Designing a minibinder for spinach jasmonate-induced protein homolog

The target is the jasmonate-induced protein homolog from Spinacia oleracea.

Target sequence: MVQLGEKDKAVLTNKDIKNGGQITAMVVGAIRSSFSQRMRKYKEHSWIGSFMARLPEFINGGDGAVFAHKGSKGAVIYGLEQDASPRPLAWILAWSKPDTLGQPNRVYVEGGTLERILSKGWNEIEEDLDKSGTYSQNYDKESGATITARIQDDSEKVAIIDSTYSINDPGMPWP

Starting binder sequence: NDKRKKSKSFNKLLYKLLIKVLIFLFDDDEGDGSTTKVTLEKVIKFFKNFGFDDDFLSKLYKDFFRIVEKRQ

Computed backbone of the complex, before any changes:
Amino acid sequence: MVQLGEKDKAVLTNKDIKNGGQITAMVVGAIRSSFSQRMRKYKEHSWIGSFMARLPEFINGGDGAVFAHKGSKGAVIYGLEQDASPRPLAWILAWSKPDTLGQPNRVYVEGGTLERILSKGWNEIEEDLDKSGTYSQNYDKESGATITARIQDDSEKVAIIDSTYSINDPGMPWP
Amino acid sequence: NDKRKKSKSFNKLLYKLLIKVLIFLFDDDEGDGSTTKVTLEKVIKFFKNFGFDDDFLSKLYKDFFRIVEKRQ
């Protein structure tokens, strides 16, 4: 548990391409939460680039957050706090905004239990992202958690990501 | 946990984010600034759909568009 953040940071520093003039792509994104409980940021990752406006450590219940990422590929994981329920949920949001013309923008979402989501490696997430399109939806049948995200499909340098984390069903009763 | 307090916190994050977007667009030196204006309009219009404080978003719109116009 303690070592996961350090490994993720080491991967980020090895892939950080911050040199001027090389990174021309940016995403600006929003996350909305329909849960009454606050969410915690567990992980963030940049395969290429870096966060310019980091997402907050916490998103209060029923609230939202915004972020900006300079570079072509990144991800974030939010989830419920471990003491908030017997089976806390977590969600992956990953994106690709290529700086090369002719390559599509992509977004990937996945939801599940906190334990399963945190155990998923960045290489696995990247593989799923690279197979995704401009819209991604995931419904976790066991928990009723639904995640949707859309990334603009144009070639402009800034693409907008709109994402929503929600629960459809009282399998995890809303208070 | 006042919902109004949460909305104000979100607005503060939005303001900080838009400053970063504006800096990125200015550094990208793509020409006469019309692309910057269009992109900024796109971003602000997107966040208006979140249903947050319209007075804040209007002030934000004016402040950042003034900066964009000044560059031209």
């Amino acid at each position: 548990m303690v070592q996961l953040g350090e490994k993720d940071k080491a991967v980020l520093t090895n892939k950080d391409i911050k040199n001027g003039g090389q990174i021309t792509a940016m995403v600006v994104g929003a996350i909305r939460s329909s849960f009454s409980q606050r969410m915690r940021k567990y992980k963030e990752h940049s395969w290429i680039g870096s966060f310019m406006a980091r997402l907050p450590e916490f998103i209060n219940g029923g609230d939202g957050a915004v972020f900006a990422h300079k570079g072509s590929k990144g991800a974030v994981i939010y989830g419920l706090e471990q003491d908030a329920s017997p089976r806390p949920l977590a969600w992956i949001l990953a994106w690709s905004k290529p700086d090369t013309l002719g390559q599509p923008n992509r977004v990937y979402v996945e939801g599940g239990t906190l334990e399963r989501i945190l155990s998923k490696g960045w290489n696995e997430i990247e593989e799923d992202l690279d197979k995704s399109g401009t819209y991604s939806q995931n419904y976790d049948k066991e928990s009723g958690a639904t995640i949707t995200a859309r990334i603009q499909d144009d070639s402009e340098k800034v693409a907008i990501i709109d994402s929503t984390y929600s629960i459809n069903d009282p399998g995890m009763p809303w208070p | 946990n006042d919902k109004r307090k949460k909305s104000k916190s979100f607005n503060k994050l939005l303001y900080k984010l838009l400053i970063k977007v504006l800096i990125f667009l200015f550094d990208d030196d793509e020409g006469d600034g019309s692309t910057t204006k269009v992109t900024l309009e796109k971003v602000i219009k997107f966040f208006k759909n979140f249903g947050f404080d319209d007075d804040f978003l209007s002030k934000l719109y004016k402040d950042f568009f003034r900066i964009v116009e000044k560059r031209q």

Every structure and binding effect described here is computed, not measured.

1. Are K20->A and K42->R together likely to harm binding? No, they are predicted to be beneficial. On the binder's first helix, A20 touches target M52 as lysine did, so a long charged side chain seems unnecessary. On the second, R42 keeps the hydrogen bonds to target Q152 and the V158 backbone and the salt bridge to D154, but gives up the E156 bridge and I160 contact. The binder shifts, bringing its Y15 against target L4, G5 and D8. Neither edit can be credited alone, and this variant becomes the template for further edits.

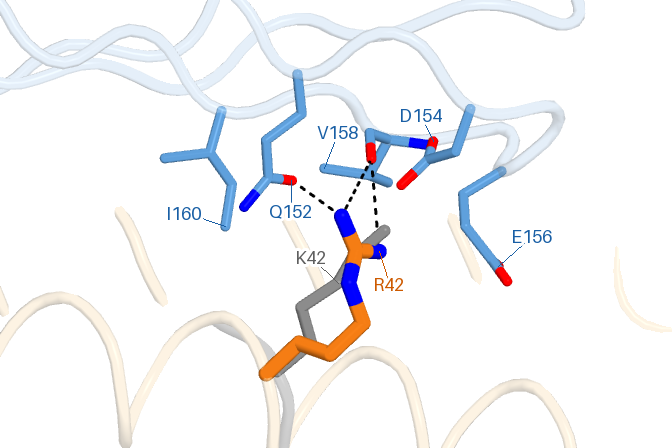
K42->R near target Q152, D154 and E156, with the old binder laid onto the new pose, the old side chain gray, the new one orange and target residues blue. The close-ups each come from a single predicted structure, whose polar contacts are dashed; a bond that most other predictions lack is treated as absent in the text.

2. Is binding enhanced by Y15->K with F24->Y? No, predicted binding is essentially unaltered, and the template stays. Binder K15 replaces a hydrogen bond to target D8 with a salt bridge. Y24, late in the first helix, keeps most of phenylalanine's contacts, including target M26, K70 and V158, and hydrogen-bonds to the backbone of target T24. Both swaps appear to preserve much of the original role.

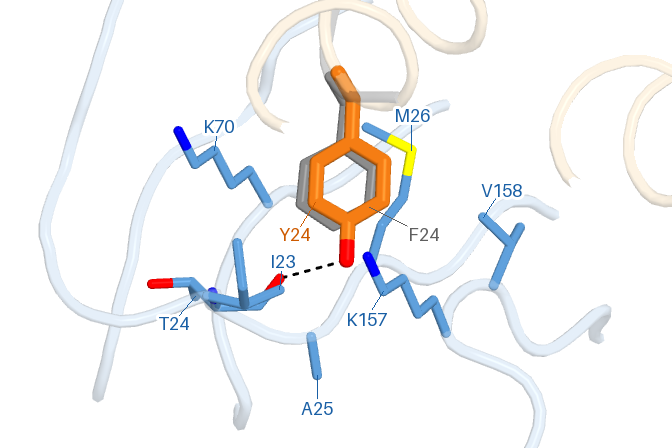
F24->Y among target T24, A25, M26, K70 and V158.

3. Does combining D27->L with F47->H hurt or help? It hurts predicted binding severely, and both edits are dropped. In the template, D27 ends the first helix against target N19, while F47 in the second meets target V66. The variant cannot be placed reliably, so its contacts offer no explanation, though a polar histidine may be a poor partner for valine.

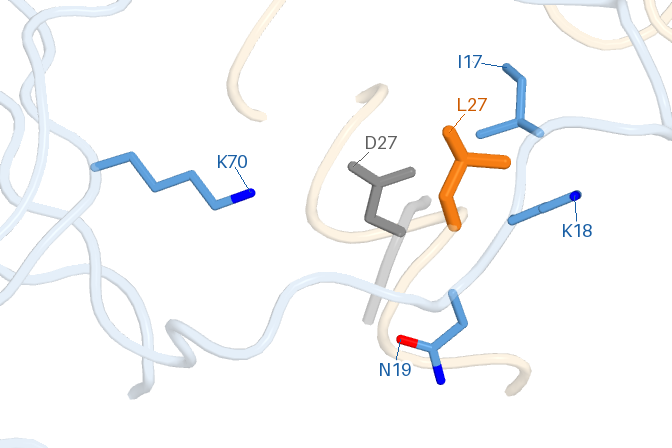
D27->L laid onto the earlier pose, near target I17, K18, N19 and K70.

4. How is binding affected by Y15->K and F47->M? Hardly at all in the prediction, so the template is unchanged. Binder K15 again pairs with target D8, and M47 takes over the ring's contact with target V66. Beside the histidine trial, this suggests that position 47 can do without an aromatic ring if it remains hydrophobic.

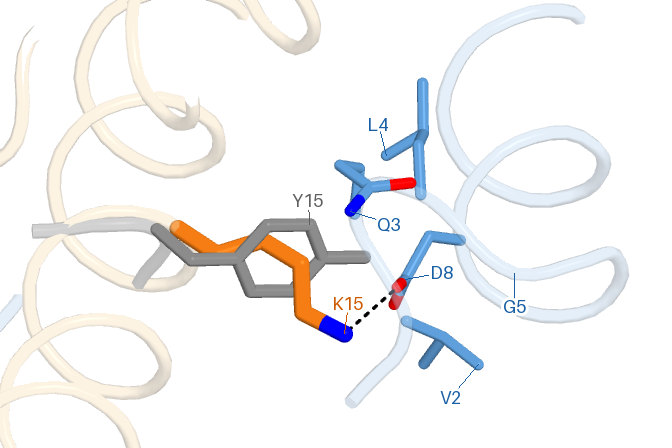
Y15->K beside target Q3, L4, G5 and D8.

5. What happens to predicted affinity with R4->G, D28->N and R42->H? It falls steeply, and the template stands. No dependable pose emerges. Binder R4 had no lasting contact, but D28 in the loop paired with target K157, and R42 with target D154. Losing both charges is a plausible cause, although glycine could also loosen the first helix.

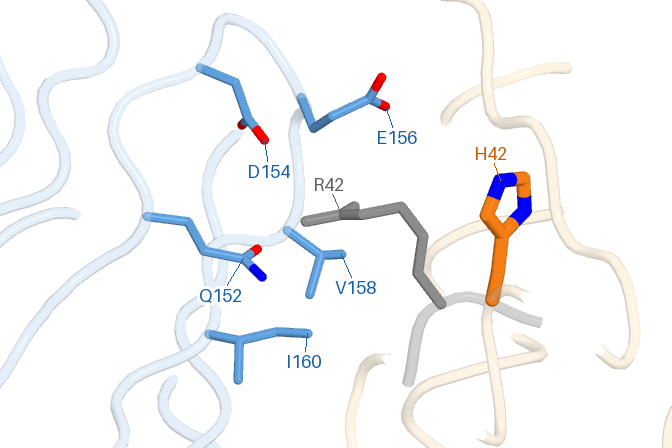
R42->H laid onto the earlier pose, near target Q152, D154, E156 and V158.

6. Do N1->M, D29->E and G31->E leave binding intact? Yes, and they are predicted to improve it. Binder positions 1 and 29 have no steady partner before or after. E31 gives the loop a salt bridge to target K157 that glycine could not make. Elsewhere, binder V43 reaches target V28, while Y15 lets go of target L4 and G5. The new charge pair may contribute, but it is not tested alone. All three edits enter the template.

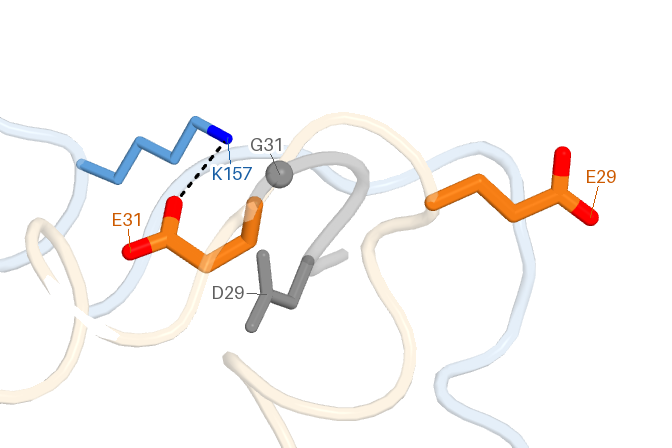
G31->E and D29->E with target K157.

7. Are T35->Y and V43->I likely to be harmful? No, the prediction is a benefit, and both second-helix edits are kept. Where threonine had no steady contact, Y35 lies against target K157 and hydrogen-bonds to its backbone and to E156, a plausible gain from a longer side chain with a polar tip. I43 touches target V28 as valine did. Binder E31 loses its salt bridge, so that pairing appears dispensable here.

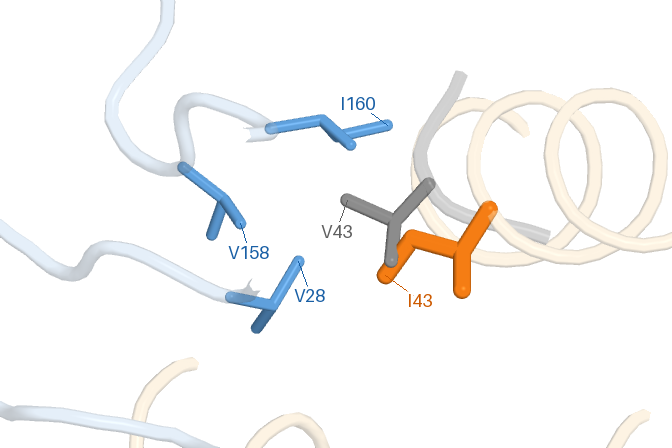
V43->I near target V28, V158 and I160.

8. Does the variant with L13->F and F24->L bind better? No, its modelled binding is greatly diminished, and it is set aside. In the first helix, position 13 moves from target P56 to A53. L24 keeps target M26 and finds M52, but loses T24, A25, K70 and V158 as the binder shifts. Leucine may be unable to span the surface that a flat ring covers, though the added bulk at 13 could also matter.

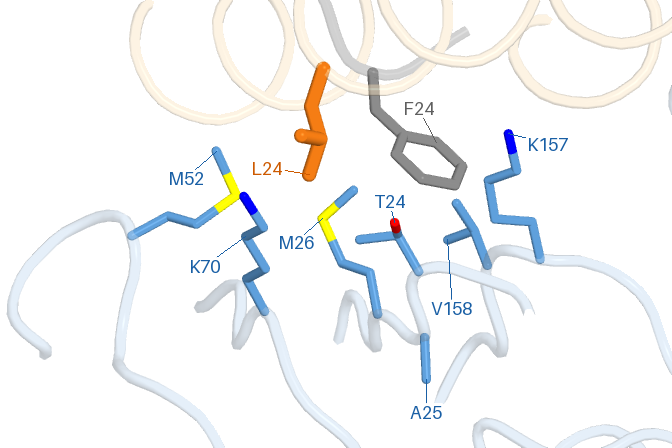
F24->L among target T24, M26, M52, K70 and V158.

9. Do L17->A and F50->Y hurt or help? They help predicted binding, and both join the template. In the first helix, L17 rested on target V28, V66 and F67, which alanine only grazes. In the second, Y50 retains the ring's contacts with target A30 and R32 and adds a hydrogen bond to D162, whose carboxylate suits a hydroxyl. Binder L14 now reaches target V66, and I43 moves from target V28 to I160. The gain may reflect the new bond, the repacking or both.

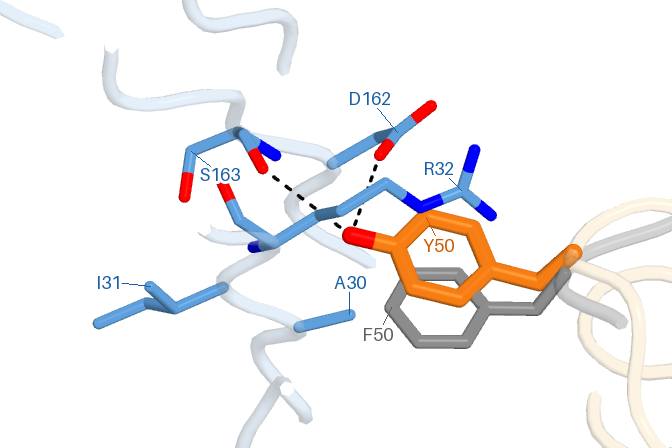
F50->Y beside target A30, R32 and D162.

10. How does binding respond to F24->W with Y50->Q? Negatively, by computation, so neither is kept. The pose changes, and of the target residues that F24 touched, W24 retains only T24 and M26, perhaps because its double ring fits poorly. Q50 hydrogen-bonds to target R150 and D162 but leaves A30 and R32. The added polar contact apparently does not repay the lost packing.

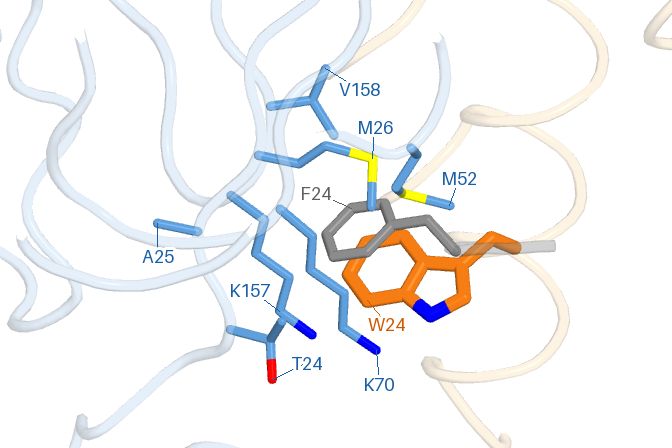
F24->W among target T24, A25, M26, K70 and V158.

11. Which way does predicted affinity move with L14->V and F24->D? It drops sharply, leaving the template as it is. V14 still touches target V66. D24 forms a salt bridge with target K70 but abandons M26, V158 and their neighbours, and the binder repositions. A charge pair seems a poor replacement for a ring on this largely nonpolar patch.

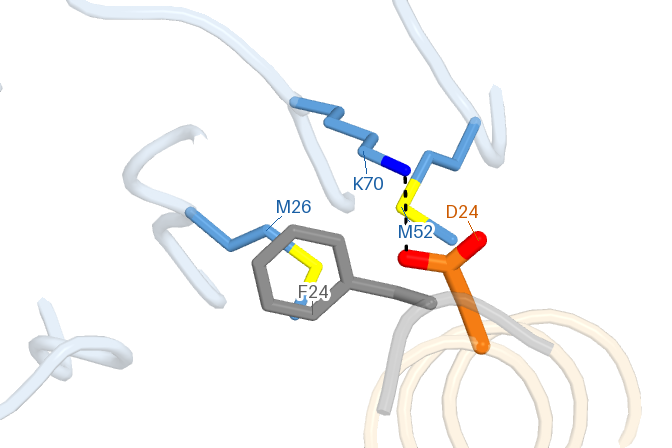
F24->D near target M26, M52 and K70, with the old binder laid onto the new pose.

12. Does binding survive A17->G, L25->I and Y50->L intact? No, it is predicted to be badly impaired, and the edits are discarded. G17 only brushes target V66, position 25 moves from target K157 to V158, and L50 touches target D162 without tyrosine's hydrogen bond or its A30 and R32 contacts. In the altered pose, binder F10 and L13 also lose packing. Glycine may weaken the first helix, compounding the losses at 50.

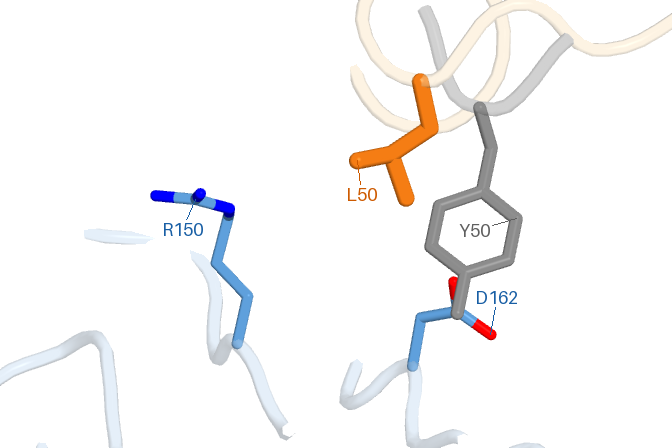
Y50->L near target R150 and D162, with the old binder laid onto the new pose.

13. Is F24->D with F46->H likely to harm binding? Yes, harm is predicted, and the template stays. D24 again trades broad ring packing for target M52 and a bridge to K70. In the second helix, H46 keeps target I160 and hydrogen-bonds to D162, but loses A30. Binder D28 also loses its bridge to target K157. Both variants carrying D24 do worse, which casts suspicion on it without isolating it.

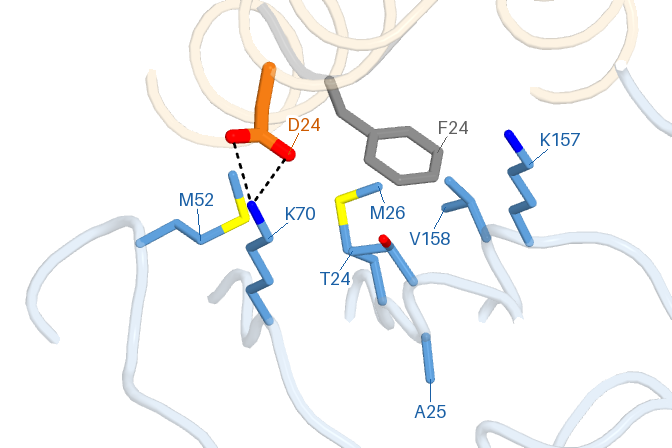
F24->D among target M26, M52, K70, K157 and V158.

14. Do A17->G and I43->L enhance binding? No, computed binding is much diminished, and neither is retained. L43 keeps target I160 and adds V28, while G17, like alanine, scarcely reaches the target. These local contacts do not explain the fall. The binder shifts, however, and its L13, V21 and I23 lose contacts along the first helix, again consistent with glycine unsettling that helix.

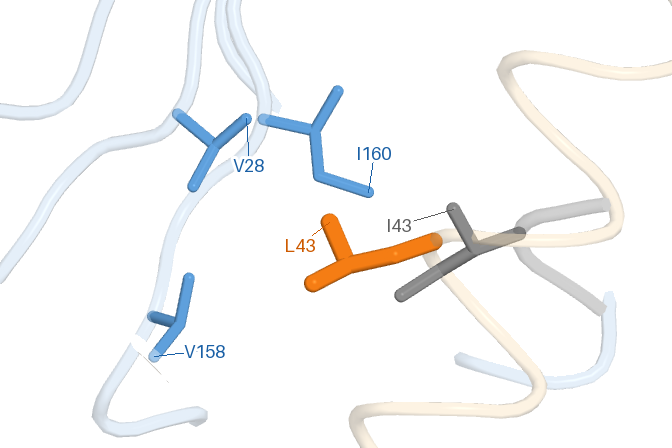
I43->L near target V28, V158 and I160.

15. Do K6->M, R42->I and I43->M help or hurt? They hurt in the model, so the template holds. M6 touches target D63 where lysine had no steady partner, and M43 stays on target I160. I42 lies against target D8 and K9 in a changed pose, without arginine's hydrogen bonds to Q152 and the V158 backbone. Losing that polar anchor is a reasonable explanation.

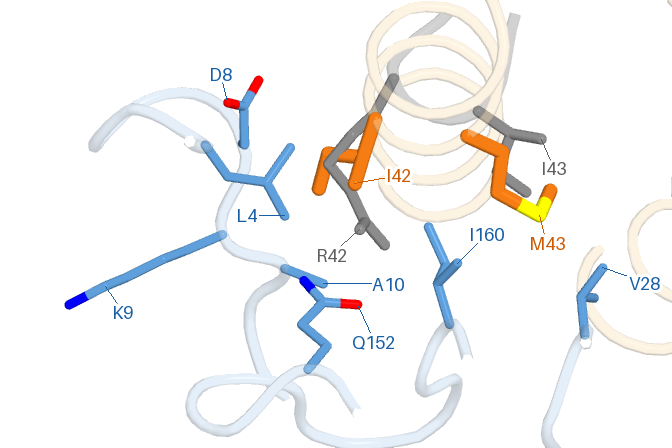
R42->I and I43->M near target D8, K9, Q152 and I160, with the old binder laid onto the new pose.

16. How does predicted affinity change with F24->Y and D28->E? It falls a long way, and both edits are dropped. The binder moves, and Y24 hydrogen-bonds to target T24 but loses A25, K157 and V158. E28 keeps its charge yet loses the bridge to target K157, only skimming Q22 and I23. Since Y24 was tolerated in trial 2, the longer acid may be responsible, though the template has also changed since then.

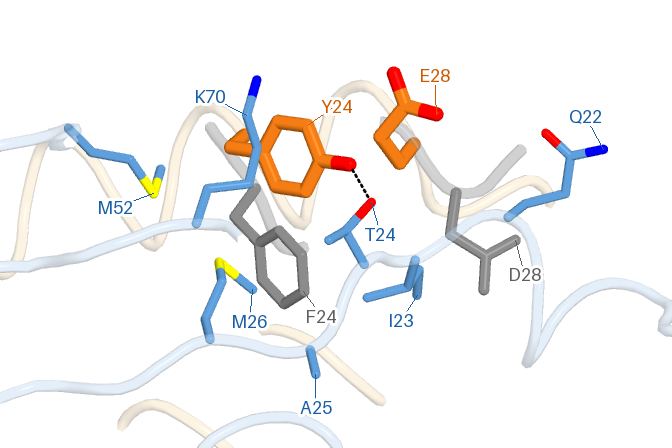
F24->Y and D28->E near target Q22, I23, T24, M26 and K70.

The best design is the template from trial 9, predicted to bind far better than the start, with a confidently modelled interface. It carries N1->M, L17->A, K20->A, D29->E, G31->E, T35->Y, K42->R, V43->I and F50->Y.

Final binder sequence: MDKRKKSKSFNKLLYKALIAVLIFLFDDEEEDGSYTKVTLERIIKFFKNYGFDDDFLSKLYKDFFRIVEKRQ

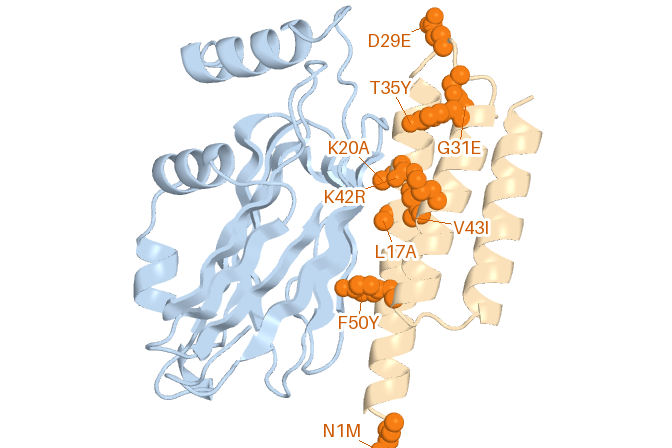
The final complex, with the target pale blue, the binder pale orange and side chains that differ from the start as orange spheres.

What, then, does this target want? The predictions favor hydrophobic cover for its strands: binder F10, L13, L14 and F47 around target V66, binder I43 and F46 on target I160, and binder F24 across target M26, K70 and V158. Alanine suits binder positions 17 and 20, and methionine appears tolerable at 47. Around this core they favor polar groups with suitable reach: binder D28 to target K157, Y35 to target E156, R42 to target Q152, and Y50 to target D162.

Because the edits came in groups, advice on single positions remains an inference. The predictions disfavor leucine, aspartate or tryptophan at binder position 24, glycine at 17, histidine at 46 or 47, replacing D28, and giving up either the long basic side chain at 42 or the aromatic ring at 50.